# Side-chain replacements in a nanobody against a Nocardia carrier domain-containing protein

Target, a carrier domain-containing protein from Nocardia asteroides: MTHAELVSKLVEILGEVTEGAVPPNVDTTGPQSIRALKLTSVKLLAFMVEVEDVLGIEWDDDMAPDTTASFEALAGYIYRQQQEAGAR

Starting binder, a 125-residue nanobody (VHH): QVQLVESGGGLVQTGGSLRLSCAASGRTSSIRSTGWFRQAPGKEREFVSSIWKLNGMTFYANSVKGRFTISRDNAKNTVYLQMNSLKAEDTAVYYCAALTKRPRAGNLFGGYDYWGQGTQVTVSS

Co-folded model of the target and the binder:
């Protein structure tokens, strides 16, 4: 998937996890676009678990804490992981 | 493949404190979450607290928030539950559990696949 397609997919998953509280037209720009949403810890964990399941990825032990701060950072992490798997 | 051994239970007066330990051995790198559960006589086992590999996130049942603290020592492969301000209602067998399988967003506090033998906590007035 492209980076832009990943951002769209993340918004979709987050909308499902938050039961519509995060709308499809949420602002995905900037380095704090997820953190600014002020998700509860339960919702954030649920989101991260669902992303792992839907996209068939695994979060690394050494993932930087700021990776979950924005849609762009998170999509970038996933994009790189998919490119590395595809190159194999 | 994972073994869990609880310790630290005992008899304590209301208002007292205990620290439970859960020592893990075996394939400990596969542990995604370590949780504490408890079961009082005649009641269903209930979630108490968990700590996750993902960002060290911690979670608590409402009945223990502000009184219990979960923590992890990775060098010792041990998870602790510090229990303060204990009440008679906290009397139960406390179980440590590990989640090694892929978690489900709809069941974040269930699906634990390895369990310790349990340690008794008794709070007397």
């Amino acid at each position: 998937m492209t980076h832009a397609e990943l951002v769209s997919k993340l918004v979709e998953i987050l909308g499902e996890v938050t039961e519509g509280a995060v709308p499809p037209n949420v602002d995905t720009t900037g380095p704090q676009s997820i953190r600014a949403l002020k998700l509860t810890s339960v919702k954030l964990l649920a989101f991260m678990v669902e992303v792992e399941d839907v996209l068939g990825i695994e979060w690394d032990d050494d993932m930087a804490p700021d990776t979950t701060a924005s849609f762009e950072a998170l999509a970038g992490y996933i994009y790189r992981q998919q490119q590395e798997a595809g190159a194999r | 493949q994972v073994q869990l051994v609880e310790s630290g239970g005992g008899l304590v007066q209301t208002g007292g404190s205990l620290r439970l330990s859960c020592a893990a051995s075996g394939r400990t790198s596969s542990i995604r979450s370590t949780g504490w559960f408890r079961q009082a006589p005649g009641k269903e086992r209930e979630f108490v607290s968990s700590i996750w590999k993902l960002n060290g996130m911690t979670f608590y049942a409402n009945s223990v928030k502000g009184r219990f603290t979960i923590s992890r020592d990775n060098a010792k492969n041990t998870v602790y539950l510090q229990m303060n301000s204990l009440k008679a209602e906290d009397t139960a067998v406390y179980y440590c559990a590990a989640l090694t399988k892929r978690p489900r967003a709809g069941n974040l506090f269930g699906g634990y696949d390895y369990w310790g033998q349990g340690t008794q906590v008794t709070v007397s007035s």

The site covers a helical stretch of the target from Ser41 to Asp53 and the loop region that follows. The binder's Trp52, Met57 and Phe59 (CDR2) and Pro103, Ala105 and Leu108 (CDR3) lie along the helix, Lys53 and Leu54 (CDR2) reach the loop, and Arg32 (CDR1) and Arg102 (CDR3) meet the target's Glu52. Numbering is sequential along each chain, not by an antibody scheme.

All structures and binding effects are computed, not measured. Each design is made from, and compared with, the best design so far.

## CDR3 and CDR2 contacts

As far as predicted binding goes, P103I is detrimental. Isoleucine keeps proline's contact with the target's Val49, while the binder's Trp52 gains contact with Val49 and its Ala105 backbone forms a hydrogen bond to the target's Glu50. These gains do not explain the decline; proline's rigid ring may help shape CDR3.

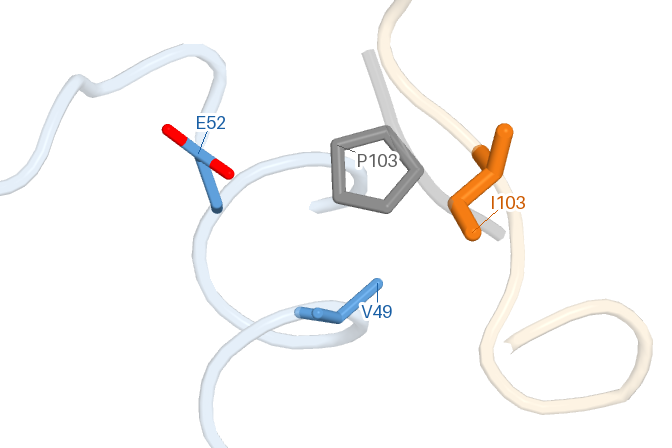
P103I beside the target's Val49 and Glu52, with the old side chain gray, the new one orange and target residues blue. The close-ups each come from a single predicted structure, whose polar contacts are dashed; the discussion ignores those that don't recur across predictions.

If the binder undergoes L108F, the complex is expected to form far less readily. Leucine rests against the target's Leu45, Ala46 and Val49, whereas the phenylalanine design has no reliable placement. The ring is probably too bulky for this spot.

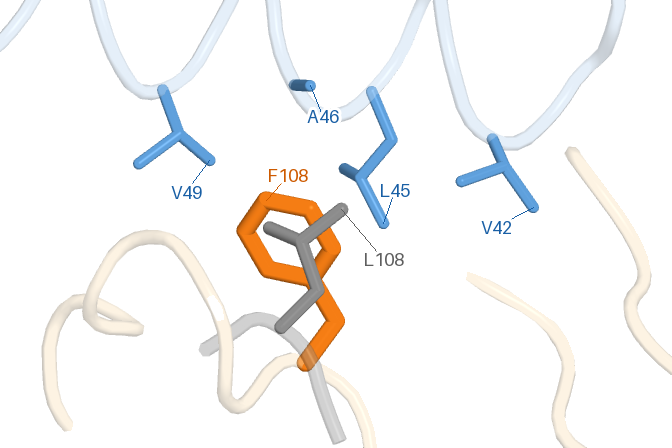
L108F with the target's Val42, Leu45, Ala46 and Val49.

L108G seems to diminish predicted affinity sharply. Glycine removes the side chain that covered the target's Leu45, Ala46 and Val49, and the binding mode becomes uncertain. This patch apparently needs to be filled.

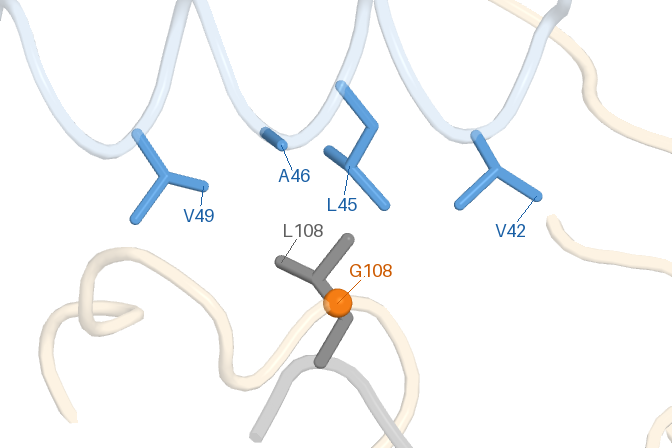
L108G with the target's Val42, Leu45, Ala46 and Val49.

Applied to the best design so far, F59Y disfavors modelled binding. Tyrosine retains phenylalanine's contacts with the target's Ser41, Val42 and Leu45 and adds a hydrogen bond to the Ser41 backbone. That bond may not repay the cost of taking the hydroxyl out of water.

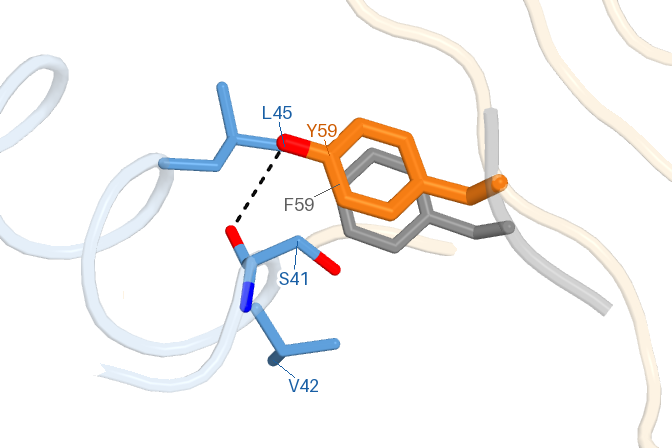
F59Y with the target's Ser41, Val42 and Leu45.

When L54I is introduced, predicted binding holds about steady. Both isomers touch the target's Met48 and Trp59, suggesting that either nonpolar shape serves. The binder's Asn55 gains a hydrogen bond to the target's Thr68, but with no clear net benefit, Leu54 stays.

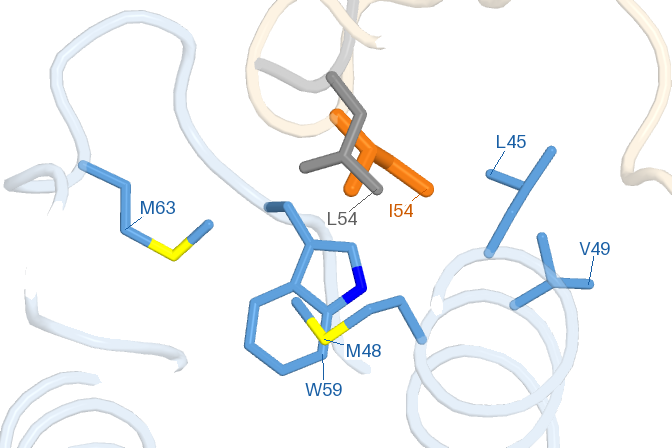
L54I with the target's Leu45, Met48, Val49, Trp59 and Met63.

## Around the target's Val49 and Glu52

After R102L, the binder is predicted to bind tighter. Arginine donates a hydrogen bond to the backbone of the target's Glu52; leucine instead lies against Val49, Glu52 and Asp53. Despite the acidic neighbors, covering this surface with a compact nonpolar group appears to be worth more than the hydrogen bond. R102L is carried forward.

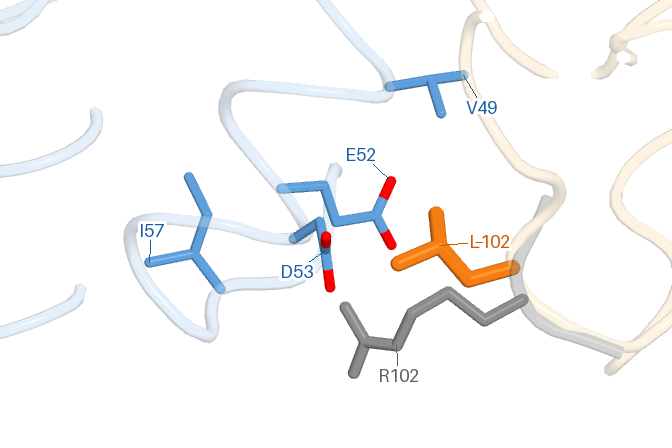
R102L with the target's Val49, Glu52, Asp53 and Ile57.

For predicted binding, L102A is strongly detrimental. Alanine gives up leucine's contacts with the target's Val49, Glu52 and Asp53 and makes no lasting ones of its own. The benefit of leucine therefore seems to come from its reach and fit, not merely from removing arginine.

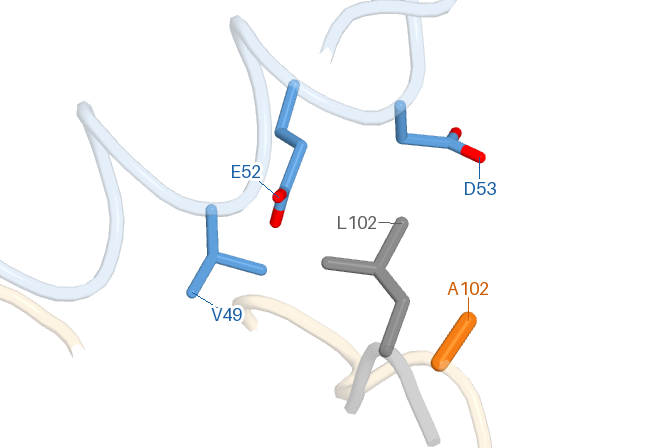
L102A with the target's Val49, Glu52 and Asp53.

If the binder undergoes L108E, the modelled complex forms much less readily. No dependable arrangement emerges. Glutamate would bring a charge to the target's nonpolar Leu45, Ala46 and Val49, which offer it little in exchange for lost water.

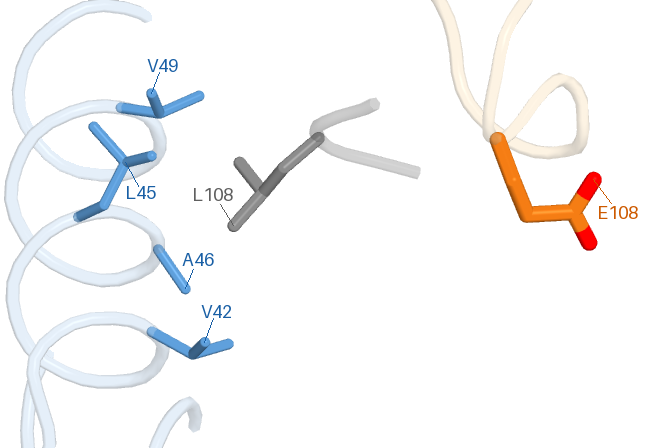
L108E laid onto the earlier design's pose, with the target's Val42, Leu45, Ala46 and Val49.

R32Y appears to reduce computed affinity greatly. Arginine forms a salt bridge with the target's Glu52, which neutral tyrosine cannot reproduce, and the binder's position becomes uncertain. The charge pair probably helps anchor CDR1.

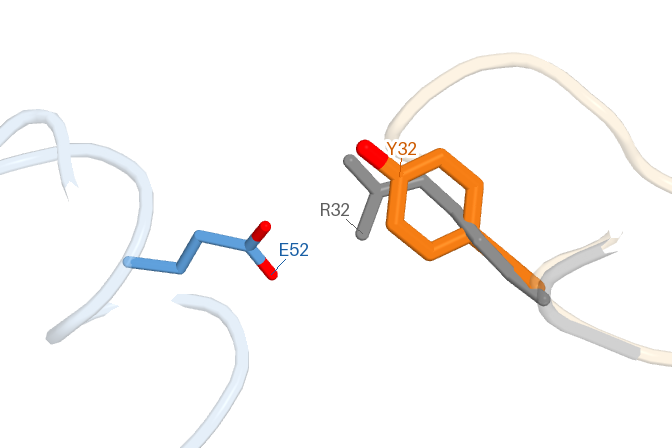
R32Y with the target's Glu52.

## Around the target's Leu45 and Ala46

Applied to the best design so far, W52F strongly disfavors predicted binding. The binder's tryptophan sits against the target's Leu45, and with phenylalanine no convincing complex is found. The larger indole may be needed to fill the space or to support the neighboring binder loops.

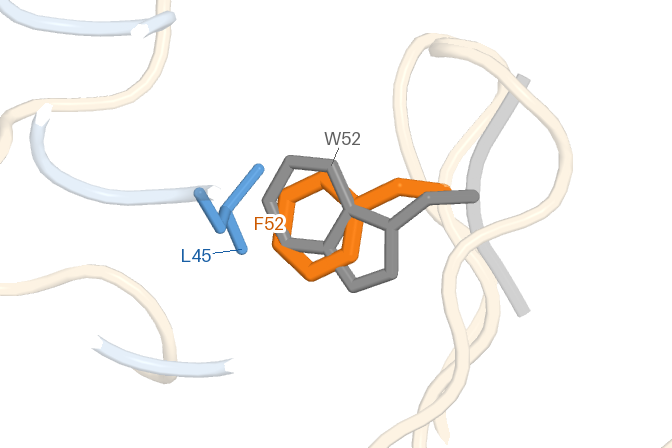
W52F with the target's Leu45.

When L108I is introduced, computed binding declines. Isoleucine still touches the target's Leu45 and picks up Val42, but loses Ala46 and Val49. Size and polarity are essentially unchanged, so the position of the branch seems to matter.

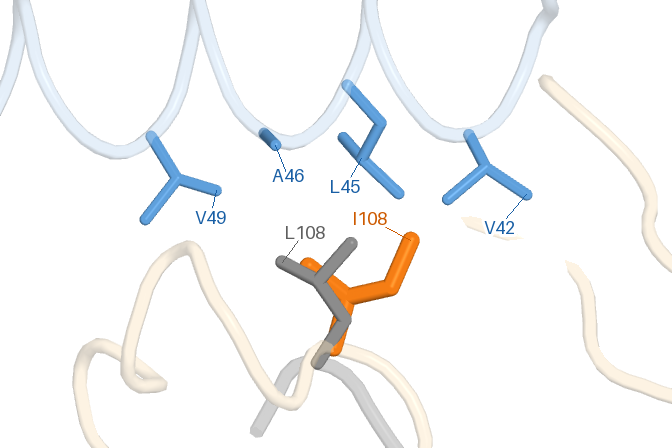
L108I with the target's Val42, Leu45, Ala46 and Val49.

After M57Y, the binder is expected to bind far more loosely. Methionine lies along the target's Ser41, Leu44 and Leu45, while the tyrosine design lacks a well-defined binding mode. A flexible chain may follow this surface where a broad, rigid ring cannot.

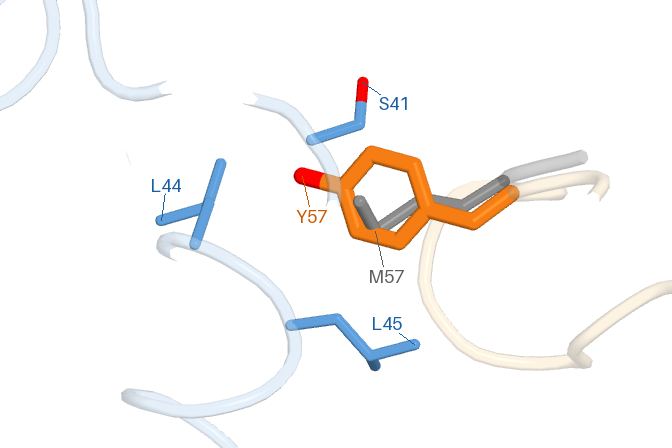
M57Y with the target's Ser41, Leu44 and Leu45.

As far as modelled binding goes, A105F is highly detrimental. Phenylalanine keeps alanine's contact with the target's Ala46 and reaches Val17, but the binder shifts on the target. The ring probably needs more room than this close approach allows.

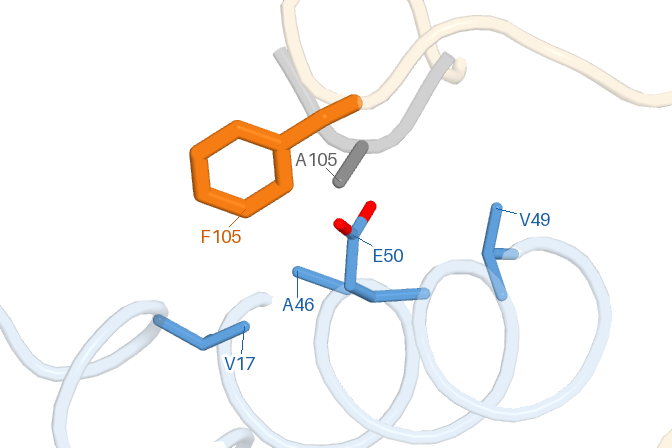
A105F with the target's Val17, Ala46, Val49 and Glu50.

## CDR2 near the target's Trp59 and Met63

If the binder undergoes L54D, the complex is predicted to form far less readily. Leucine's nonpolar contacts with the target's Met48 and Trp59 give way to an uncertain placement. A carboxylate likely suits neither those residues nor the nearby Asp60 and Asp61.

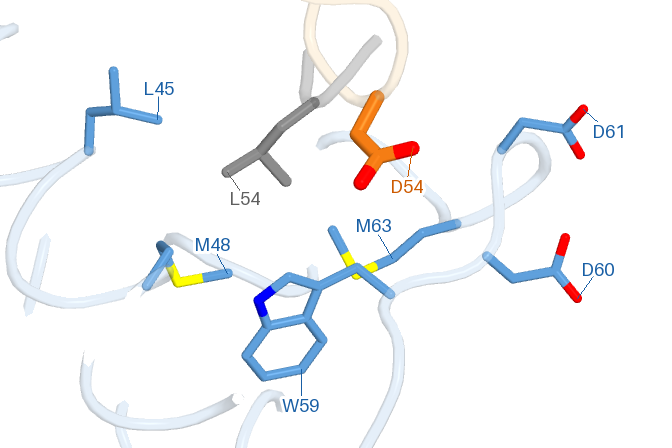
L54D laid onto the earlier design's pose, with the target's Leu45, Met48, Trp59, Asp60, Asp61 and Met63.

N55L seems to enhance predicted affinity. In the best design so far, asparagine forms a hydrogen bond to the target's Thr68; leucine trades it for contact with Met63. This plausibly extends the nonpolar patch begun by the binder's Leu54. N55L is carried forward alongside R102L.

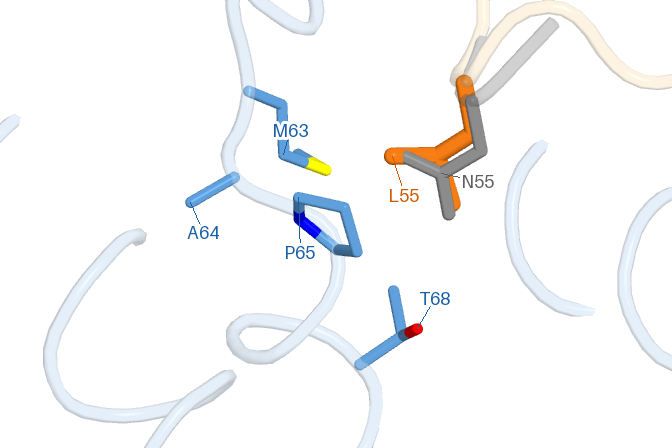
N55L with the target's Met63, Ala64, Pro65 and Thr68.

## CDR3 over the target's Val49

Applied to the best design so far, L108H heavily disfavors computed binding. Histidine touches the target's Ala46 and Val49 but loses Leu45, and the binder's Ala105 loses its contact with Ala46. The flat, polar ring appears to seat CDR3 less well than leucine does.

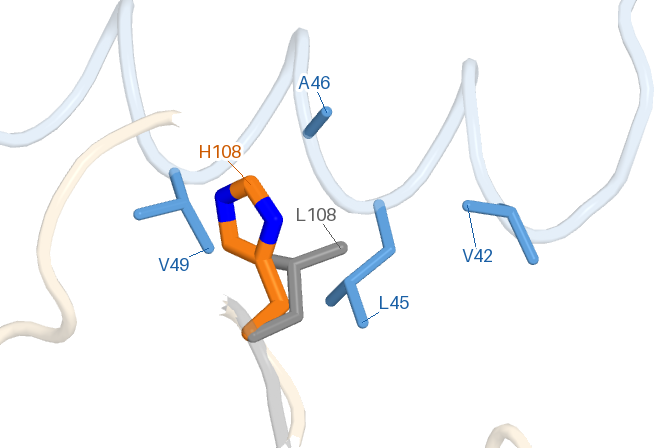
L108H with the target's Val42, Leu45, Ala46 and Val49.

When P103Y is introduced, predicted binding declines steeply. Tyrosine keeps the contact with the target's Val49 and adds a backbone hydrogen bond to Asp53, and the binder's Trp52 also reaches Val49. However, the binder's Leu102 loses its hold on Val49, Glu52 and Asp53, consistent with proline setting the shape of the loop.

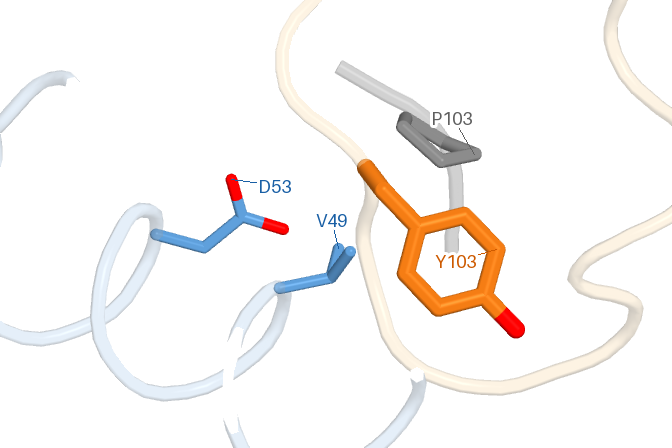
P103Y with the target's Val49 and Asp53.

After L102M, the binder is expected to bind more loosely. Methionine retains contact with the target's Glu52 but not with Val49 or Asp53. An unbranched, flexible chain apparently covers this surface less well than leucine.

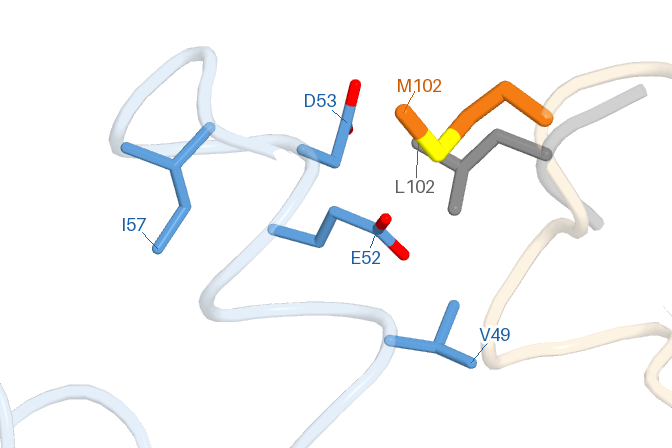
L102M with the target's Val49, Glu52, Asp53 and Ile57.

## The complex as a whole

The best design overall carries N55L/R102L: QVQLVESGGGLVQTGGSLRLSCAASGRTSSIRSTGWFRQAPGKEREFVSSIWKLLGMTFYANSVKGRFTISRDNAKNTVYLQMNSLKAEDTAVYYCAALTKLPRAGNLFGGYDYWGQGTQVTVSS

It is predicted to bind far better than the starting nanobody, and its interface is modelled with confidence. Besides the contacts of the new leucines, the binder's Arg32 now forms salt bridges with both Glu52 and Glu58 of the target, Lys53 forms one with Asp61, and Leu54 also reaches Met63.

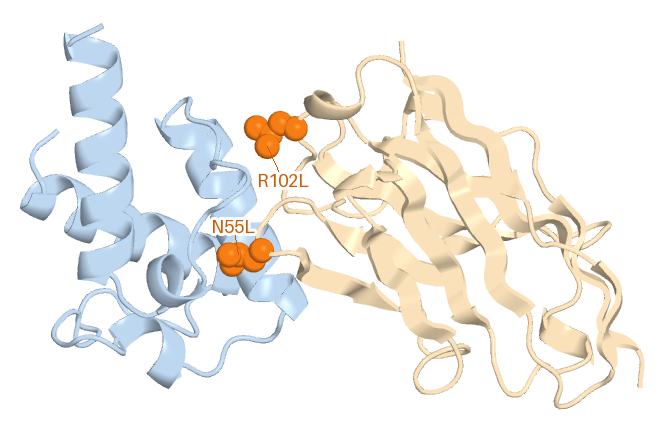
The whole final complex, with the target pale blue, the binder pale orange and the side chains changed by N55L/R102L as orange spheres.

## What the target wants from a binder

The predictions favor closely fitted nonpolar side chains along the target's helix. Binder position 108 is selective for leucine over the target's Leu45, Ala46 and Val49: glycine, isoleucine, phenylalanine, histidine and glutamate all fare worse. The binder's Trp52, Met57 and Phe59 complete the cover of Leu45, small Ala105 permits a close approach to Ala46, and Pro103 seems to hold CDR3 in shape over Val49.

Toward the edges, the predictions favor leucine at binder position 102, against the target's Val49, Glu52 and Asp53, and at position 55, against Met63. Position 54 takes leucine or isoleucine against the target's Met48 and Trp59. Arginine is favored at position 32, opposite the target's acidic Glu52 and Glu58; the binder's Lys53 makes a similar pairing with Asp61, though no replacement tests it.

The predictions argue against acidic residues at binder positions 54 and 108, aromatic rings at 32, 57, 103, 105 and 108, and markedly smaller side chains at 52, 102 and 108. An added hydrogen bond is no assurance of better modelled binding here, and both retained replacements exchange one for nonpolar contact.